The starting design was an antibody Fv that sat against a helix and neighbouring strands of the bacterial pilus assembly protein TadE. All structures here were predicted, and every effect on binding was computed from them rather than measured.

Target sequence: MNGLVAVAFLGFLGRLHAAGVQVANTSQSAARAASLTASSSDALVAARDAVESSTLMPRCSGTPVTEMDWQPSSTGSWQGGSVTVTVRCTVDNQSLSGVWTPGSRTISASDTQPIDRYKR

Starting design: VH: EVQLVQSGAEVKKPGDSLKISCKGSGYEFILSSIGWVRQKPGKGLEWMGIILPHDSVTRYSPSSLGQVSISVDKSISTAYLQWSSLKASDTAMYYCARGRVPLNPNLPYSPYKYWGQGTLVTVSS VL: QSVLTQPPSVSAAPGQKVTISCSGSNSNIGGNWVSWYQQLPETAPKLLIYEDNKRPSGIPDRFSGSKSGTSATLGITGLQTGDEADYYCGTSDDKLNTNVFGTGTKVTVL

Computed backbone of the complex, before any changes:
């Protein structure tokens, strides 16, 4: 493998890793933000704000797919349950390799956070 | 526990209007999506559409667009599927199902873990 | 409607393994997560697999999912009479801007 091809491949791997970290951080930040609110409606707003303010947006070839799921407590209440945020980002192979490259790949992560009993 | 309870079976004639319901309990209603799935006699599952209770945003399949209306009443945790004029081809079992809540404006496919018991609608001339 | 194609039926004796294919395209299976549903006679569908290969809690590990290119596969090992049902794959289709289910596969236990 010549030196130019080796450098391009290392660049691809580095950008893929960075994208993976950004996706994971986005899911964690959104799930944490939701888990710290006192109500389900505030949680939805907090999670959306965390996703919209994330550094992931320029990385994805479109709007990242982000979803929130809620598991209730044993009594069905918001407090004491848990929330999971899942993020999926599609990136063009060209943006990873730095050269014209067809196709894309999907990177995803999720994070689950317990909801604090002390928030109203 | 999470439950989706649908309204009872309906026997109708072509041209009749109909509104069937799906009531959710055991979870935070606005933290979900509600999808509608039909199954005609002897046929497979067909996705009809989805509603997000928190902002009432809807999306319809191409075959359902303009044929049926999906709505929600958040105050009673209930989603609705409604026809203004039924056809014999509307004879089917209708299920509601709970999916994840999307955090952005796109409505991607979401797995349905919780399903209602189904509402059988029979339309005969 | 028929963007996701499944075999109409498969059958095997108890204890054997069956696989169910779901064939699609780059606009659906190729770019989106696949789920699998079991529908027992006269009941609502039940989620078996989500995000291509994950099992919800309560689903035994003899149910497995996989995806390669534009095709997804549901595997059932240790086949039991209680597995006799219809099975559907599901995903979104980016060209049609809709969600789609597969044509369905009836599993018969001999």
């Amino acid at each position: 493998m010549n030196g130019l091809v080796a450098v391009a491949f290392l660049g691809f791997l580095g950008r893929l890793h960075a994208a993976g970290v950004q996706v994971a951080n986005t899911s964690q930040s959104a799930a944490r933000a939701a888990s710290l609110t006192a109500s389900s409606s505030d949680a939805l707003v907090a999670a959306r704000d965390a996703v919209e303010s994330s550094t992931l947006m320029p990385r994805c070839s479109g709007t990242p797919v982000t979803e929130m799921d809620w598991q209730p407590s044993s009594t069905g209440s918001w407090q004491g349950g848990s929330v999971t945020v899942t993020v999926r980002c599609t990136v063009d192979n060209q943006s990873l390799s730095g050269v014209w490259t067809p196709g894309s790949r999907t990177i995803s992560a999720s994070d689950t956070q317990p909801i604090d009993r002390y928030k109203r | 526990e999470v439950q989706l309870v649908q309204s009872g079976a309906e026997v109708k004639k072509p041209g009749d209007s109909l509104k069937i319901s799906c009531k959710g309990s055991g979870y935070e209603f606005i933290l979900s999506s509600i999808g509608w799935v039909r199954q005609k006699p002897g046929k497979g599952l067909e996705w009809m559409g989805i509603i997000l209770p928190h902002d009432s945003v809807t999306r319809y399949s191409p075959s359902s667009l303009g044929q049926v209306s999906i709505s929600v009443d958040k105050s009673i945790s209930t989603a609705y599927l409604q026809w203004s004029s039924l056809k014999a081809s509307d004879t089917a079992m209708y299920y509601c199902a709970r999916g994840r809540v999307p955090l952005n404006p796109n409505l991607p496919y979401s797995p349905y873990k919780y399903w209602g018991q189904g509402t059988l609608v029979t339309v005969s001339s | 409607q028929s963007v996701l194609t499944q075999p109409p039926s498969v059958s095997a004796a108890p204890g054997q393994k069956v696989t169910i294919s779901c064939s699609g395209s780059n606009s659906n299976i190729g770019g989106n997560w696949v789920s699998w549903y079991q529908q027992l006679p006269e009941t609502a569908p039940k989620l078996l697999i989500y995000e291509d290969n994950k099992r919800p809690s309560g689903i035994p590990d003899r149910f497995s999912g996989s995806k390669s290119g534009t095709s997804a596969t549901l595997g059932i090992t240790g086949l039991q009479t209680g597995d006799e049902a219809d099975y559907y794959c599901g995903t979104s289709d980016d060209k049609l801007n809709t969600n789609v289910f597969g044509t369905g596969t009836k599993v018969t236990v001999l």

Numbering is sequential along each chain. Heavy-chain CDR-H3 made backbone hydrogen bonds to a target strand, Val101 with target Met68 and Leu103 with target Thr66. Heavy-chain Arg98 and Arg100 formed salt bridges with target Asp69 and Glu67, respectively. CDR-H1 gathered around target Ser40 and Trp70, while light-chain CDR-L1 met target Thr86 and Arg88.

## Variant 1: H54Q

Heavy-chain H54Q improved predicted binding and was carried forward. In CDR-H2, histidine had rested against target Leu44, whereas glutamine only grazed Leu44 and Arg48. Heavy-chain Asn104 gained a hydrogen bond to target Thr66, and heavy-chain Leu31 lost contact with target Met68. The contacts at position 54 did not themselves explain the gain.

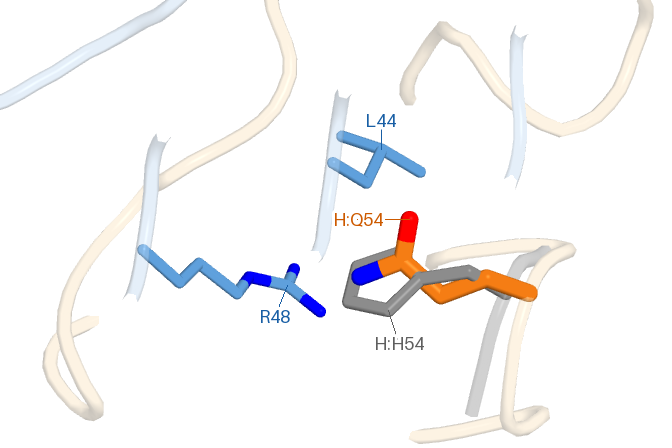
Heavy-chain H54Q, with the old side chain in gray, the new one in orange, and target Leu44 and Arg48 in blue. Here and below, any dashes link polar atoms that lie close in one sampled model; only those that persist from model to model count as bonds in the text.

## Variant 2: Q54I + V101L

Predicted affinity fell sharply with heavy-chain Q54I + V101L. Val101 had fitted against target Leu44 and Met68, and the variant could not be placed reliably. A longer leucine may have crowded the backbone pairing, but its effect could not be separated from that of Ile54.

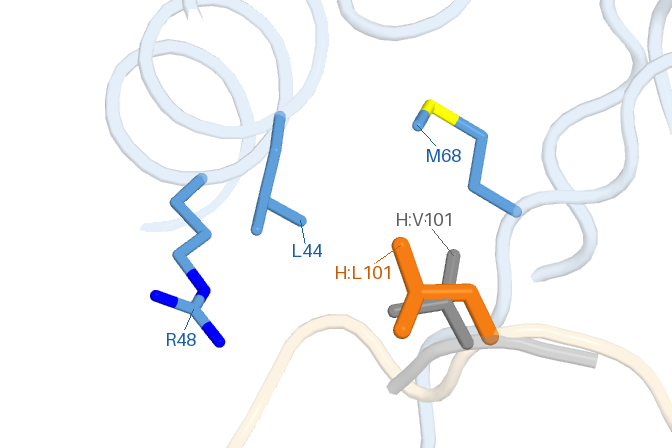
Heavy-chain V101L beside target Leu44, Arg48 and Met68.

## Variant 3: Y27F + L103T

Heavy-chain Y27F + L103T gave a far poorer predicted binder, with no dependable pose. Tyr27 had only brushed target Trp70 and Pro72, but Leu103 had nestled between the target helix (Ala47, Arg48, Val51) and strands (Thr66 to Met68, Val85). Smaller, polar threonine probably suited that largely nonpolar pocket badly, although it was not tested alone.

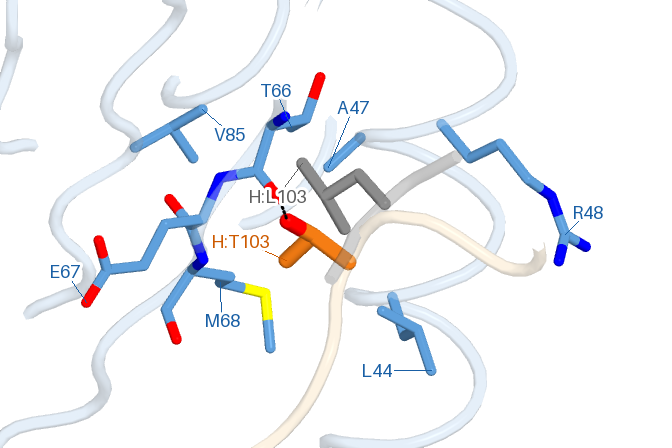
Heavy-chain L103T among target Ala47, Arg48, Met68 and Val85.

## Variant 4: L103V

With heavy-chain L103V alone, computed binding went down steeply. No reliable complex emerged. Valine is hydrophobic but shorter than leucine and branched nearer the backbone, which suggested that the pocket required reach and shape as well as nonpolar character.

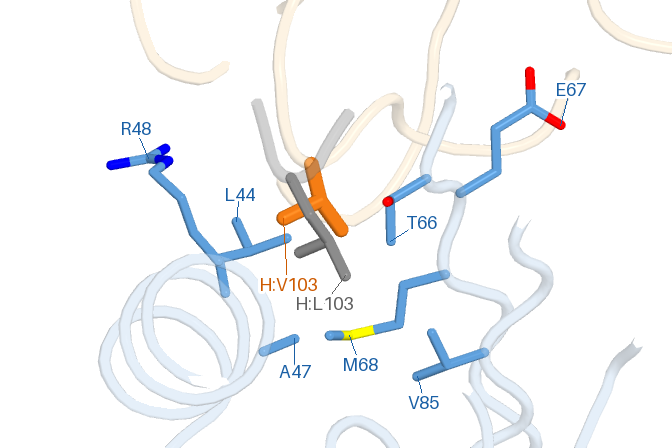
Heavy-chain L103V with target Ala47, Thr66, Met68 and Val85.

## Variant 5: L31I + P105D

Predicted affinity rose with heavy-chain L31I + P105D, and both substitutions were kept. Ile31 retained leucine's contacts with target Ser40, Trp70 and Trp78 while trading Leu44 for Met68. Heavy-chain Gln54 also gained a hydrogen bond to target Arg48. Position 105 made no lasting contact before or after, so improved packing at 31 was a plausible but unproven cause.

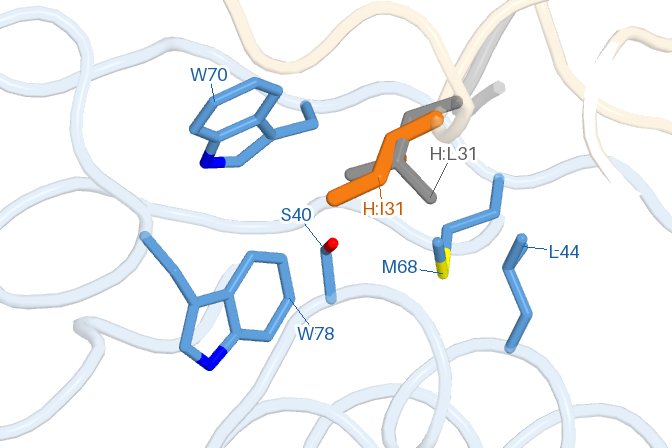
Heavy-chain L31I amid target Ser40, Leu44, Met68, Trp70 and Trp78.

## Variant 6: Y109F + P56A

Heavy-chain Y109F + light-chain P56A made a better predicted binder, which became the best design so far. Tyr109 had skimmed target Glu67, and neither new residue touched the target steadily. Heavy-chain Asn106 gained packing against target Pro64, as did heavy-chain Pro108 against target Val65 and Glu67. Heavy-chain Val2 lost contact with target Pro72, and hydrogen bonds to target Trp70 and Arg88 disappeared. The benefit may have been indirect, through a resettling of CDR-H3.

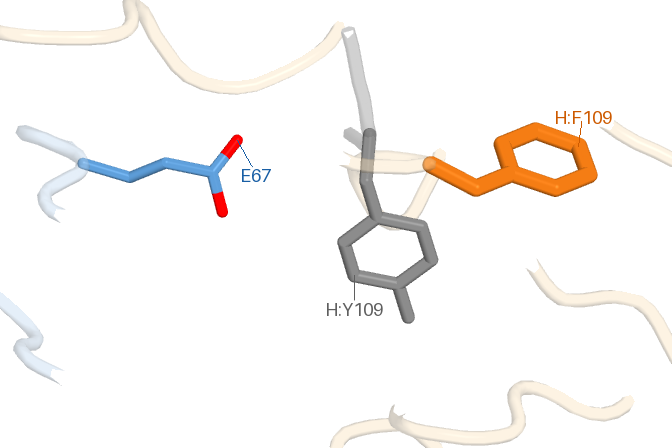
Heavy-chain Y109F near target Glu67.

## Variant 7: R98L

Heavy-chain R98L reduced predicted binding. By now arginine only lightly touched target Asp69 and Trp70, and leucine made no steady contact. Heavy-chain Asn106 lost its packing with target Pro64, and heavy-chain Ser110 its hydrogen bond to target Glu67. Arginine may have supported the loop's shape or complemented the acidic strand.

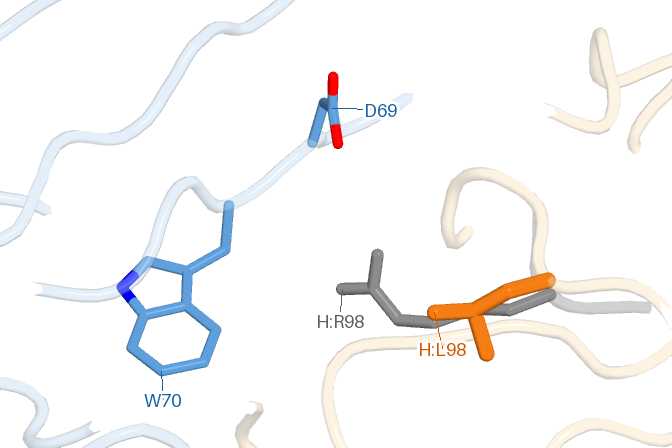
Heavy-chain R98L alongside target Asp69 and Trp70.

## Variant 8: I31T + P108I

Computed binding dropped a long way with heavy-chain I31T + P108I. Thr31 kept target Trp70 but gave up Ser40, Met68 and Trp78, while Ile108 preserved proline's contacts with target Val65 and Glu67. Among other shifts, heavy-chain Val101 stopped packing against target Met68. Thinner hydrophobic packing was a likely contributor, though losing proline's rigidity could also have mattered.

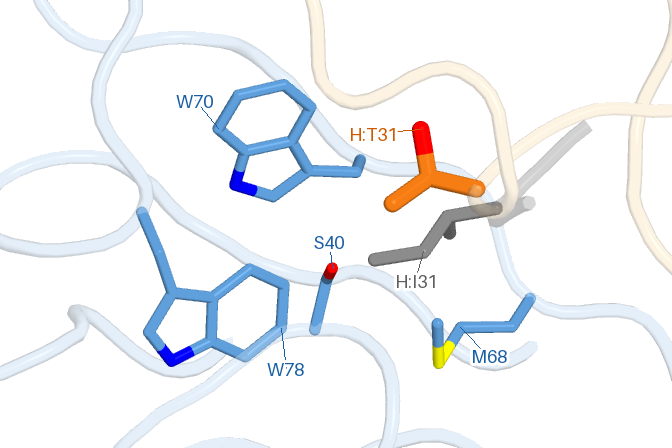
Heavy-chain I31T facing target Ser40, Met68, Trp70 and Trp78.

## Variant 9: V101F + W33Q

Heavy-chain V101F + light-chain W33Q greatly reduced predicted binding and left the pose uncertain. Phenylalanine added bulk where valine had met target Leu44 and Met68, and glutamine removed the broad ring that had lain against target Thr86 and Arg88. Either change could have been responsible.

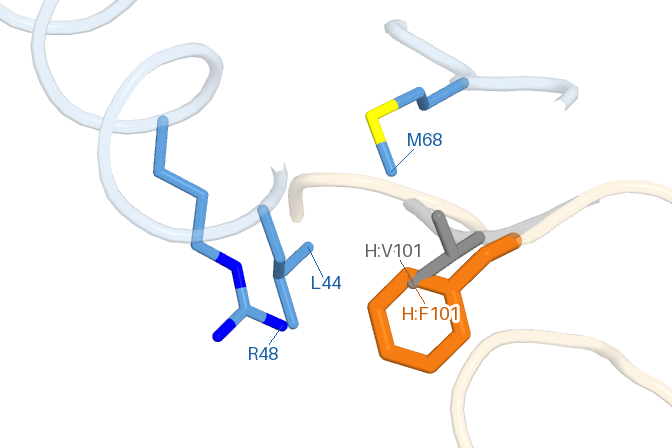
Heavy-chain V101F with target Leu44, Arg48 and Met68.

## Variant 10: Y27T + L103I

A large fall in predicted affinity followed heavy-chain Y27T + L103I. Thr27 still touched target Trp70. Ile103 stayed in the pocket, adding target Leu44 and a backbone hydrogen bond to Arg48, but no longer reached Val51. Heavy-chain Val101 and Pro102 lost their contacts with target Leu44 and Arg48, respectively. Even leucine's isomer seemed to fit differently, although removing the tyrosine ring may have contributed.

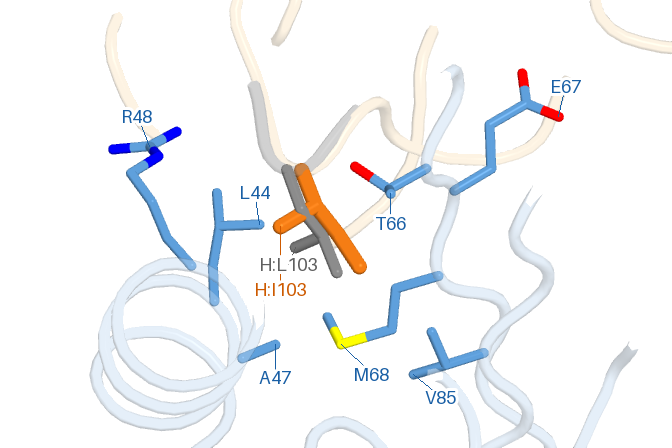
Heavy-chain L103I among target Leu44, Ala47, Arg48, Met68 and Val85.

## Variant 11: R100P + L103E

Heavy-chain R100P + L103E was a much poorer predicted binder, with no trustworthy placement. Proline removed the side chain that had formed a salt bridge with target Glu67 and leaned on Asp69. Glutamate put a charge at the position that had filled the nonpolar pocket. Both were plausible liabilities.

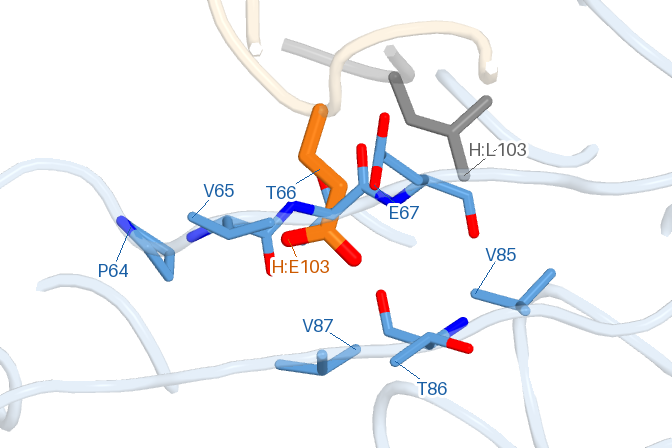
Heavy-chain L103E, with the variant overlaid on the earlier pose, near target Val65, Thr66, Glu67 and Val85.

## Variant 12: G26S

Computed binding went down with heavy-chain G26S. Glycine's faint contact with target Pro72 vanished, heavy-chain Glu28 let go of target Ser40, and heavy-chain Asn106 lost its hydrogen bond to target Thr63. Gains elsewhere, including a salt bridge from heavy-chain Asp55 to target Arg48, did not compensate. Glycine may have allowed a CDR-H1 conformation that serine disfavored.

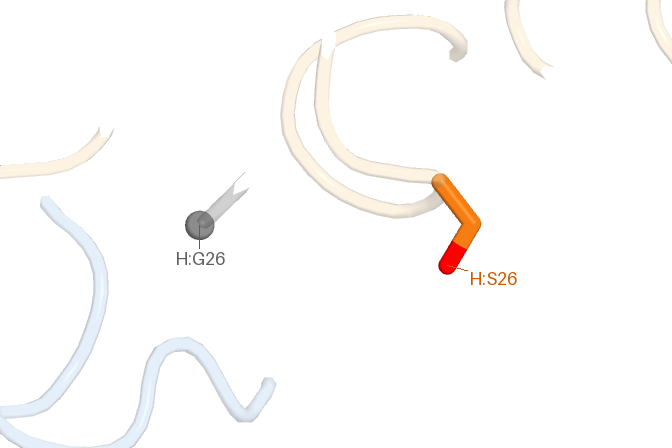
Heavy-chain G26S, with the old binder overlaid on the new pose and no target residue near enough to draw.

## Variant 13: D55I + N106H

Heavy-chain D55I + N106H lowered predicted affinity. Asn106 had lain along target Thr63 to Val65 and hydrogen-bonded to the Thr63 backbone, whereas histidine kept only Val65. Ile55 lost aspartate's marginal contact with target Arg48, and hydrogen bonds to target Ser40 and Glu67 also went. The compact amide perhaps suited that backbone better, but neither substitution was isolated.

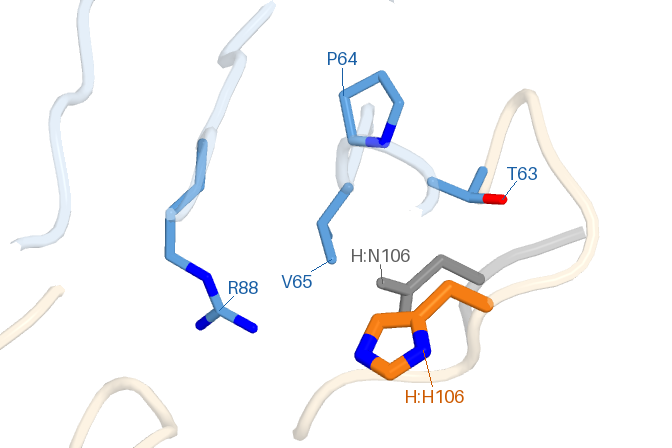
Heavy-chain N106H beside target Thr63, Pro64, Val65 and Arg88.

## Variant 14: V101I + N106P

Predicted binding was strongly reduced by heavy-chain V101I + N106P. Ile101 preserved valine's contacts, but Pro106, which cannot donate a hydrogen bond, retained only packing against target Thr63. Hydrogen bonds to target Ser40 and Glu67 were again lost, though others formed with Thr66 and Arg88. This pointed toward position 106 without clearing Ile101.

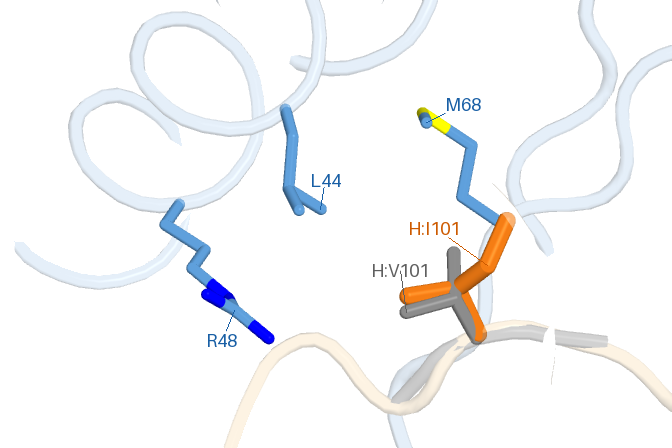
Heavy-chain V101I next to target Leu44, Arg48 and Met68.

## Variant 15: I31S + L103N

With heavy-chain I31S + L103N, predicted affinity fell steeply, and no convincing pose remained. Polar side chains replaced both the isoleucine against target Trp70 and Trp78 and the leucine in the pocket, probably weakening both hydrophobic patches at once.

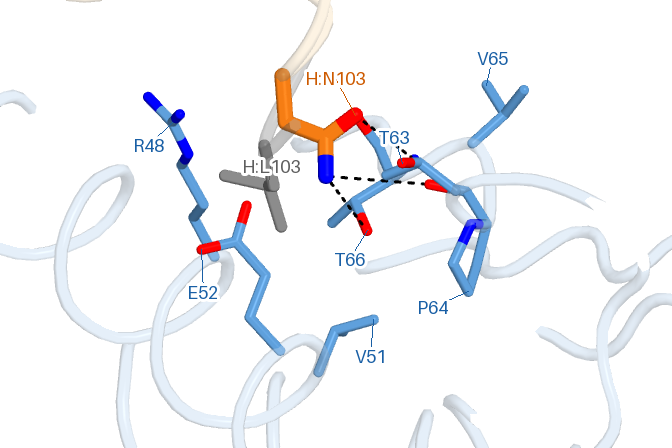
Heavy-chain L103N near target Arg48, Val51, Pro64 and Thr66.

## Variant 16: I30M + R98M

Heavy-chain I30M + R98M yielded a poorer predicted binder. Met30 exchanged packing against target Ser41 for a glancing contact with Leu44, and Met98 had no stable target partner. Heavy-chain Asn106 lost packing with target Thr63 and Pro64, echoing R98L and hinting again that arginine helped position CDR-H3.

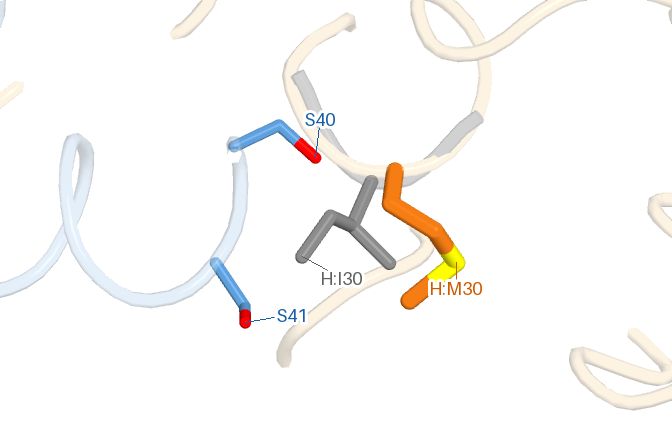
Heavy-chain I30M by target Ser40 and Ser41.

## Variant 17: E28D + I31P

Computed binding declined with heavy-chain E28D + I31P. The shorter Asp28 kept the hydrogen bond to target Ser40 but not the packing against it, and Pro31 no longer reached target Met68 or Trp78. New contacts with target Pro72 and Arg48 apparently could not offset these and other packing losses.

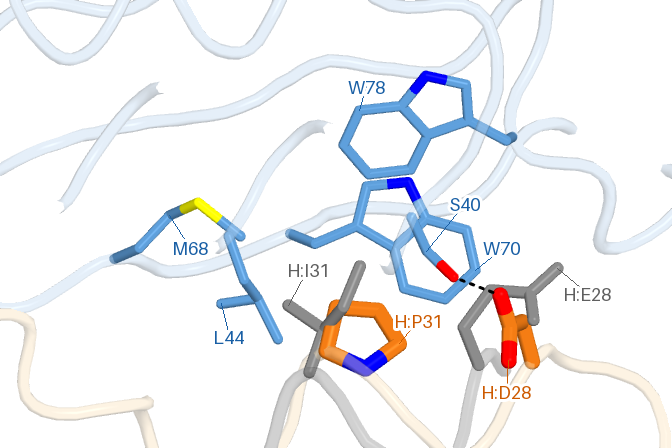
Heavy-chain E28D + I31P with target Ser40, Leu44, Met68, Trp70 and Trp78.

## The final design and the target's preferences

The best design overall was variant 6, a far better predicted binder than the start, with a confidently modelled interface. It carried heavy-chain L31I + H54Q + P105D + Y109F and light-chain P56A.

Final design: VH: EVQLVQSGAEVKKPGDSLKISCKGSGYEFIISSIGWVRQKPGKGLEWMGIILPQDSVTRYSPSSLGQVSISVDKSISTAYLQWSSLKASDTAMYYCARGRVPLNDNLPFSPYKYWGQGTLVTVSS VL: QSVLTQPPSVSAAPGQKVTISCSGSNSNIGGNWVSWYQQLPETAPKLLIYEDNKRASGIPDRFSGSKSGTSATLGITGLQTGDEADYYCGTSDDKLNTNVFGTGTKVTVL

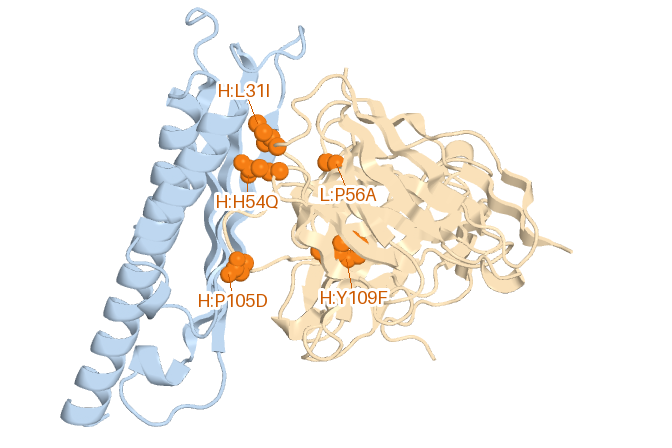
The whole final complex, with the target pale blue, the binder pale orange and side chains that differ from the start as orange spheres.

The predictions favored a CDR-H3 paired with the target strand at Thr66 and Met68, with heavy-chain Leu103 filling the adjoining pocket and a compact Val101 beside it. They also favored hydrophobic heavy-chain Ile31 against target Met68, Trp70 and Trp78. Around this core, heavy-chain Arg100 supplied a positive charge for target Glu67, and heavy-chain Glu28, Gln54 and Asn106 offered hydrogen bonds to target Ser40, Arg48 and Thr63, respectively. Light-chain Trp33 laid an aromatic ring against target Thr86 and Arg88.

The clearest changes to avoid, each tested alone, were shortening heavy-chain Leu103 to valine and replacing heavy-chain Gly26 or Arg98, even though those two hardly touched the target. Paired substitutions argued more tentatively against polar residues at heavy-chain 31 and 103, extra bulk at 101, and loss of the amide at 106.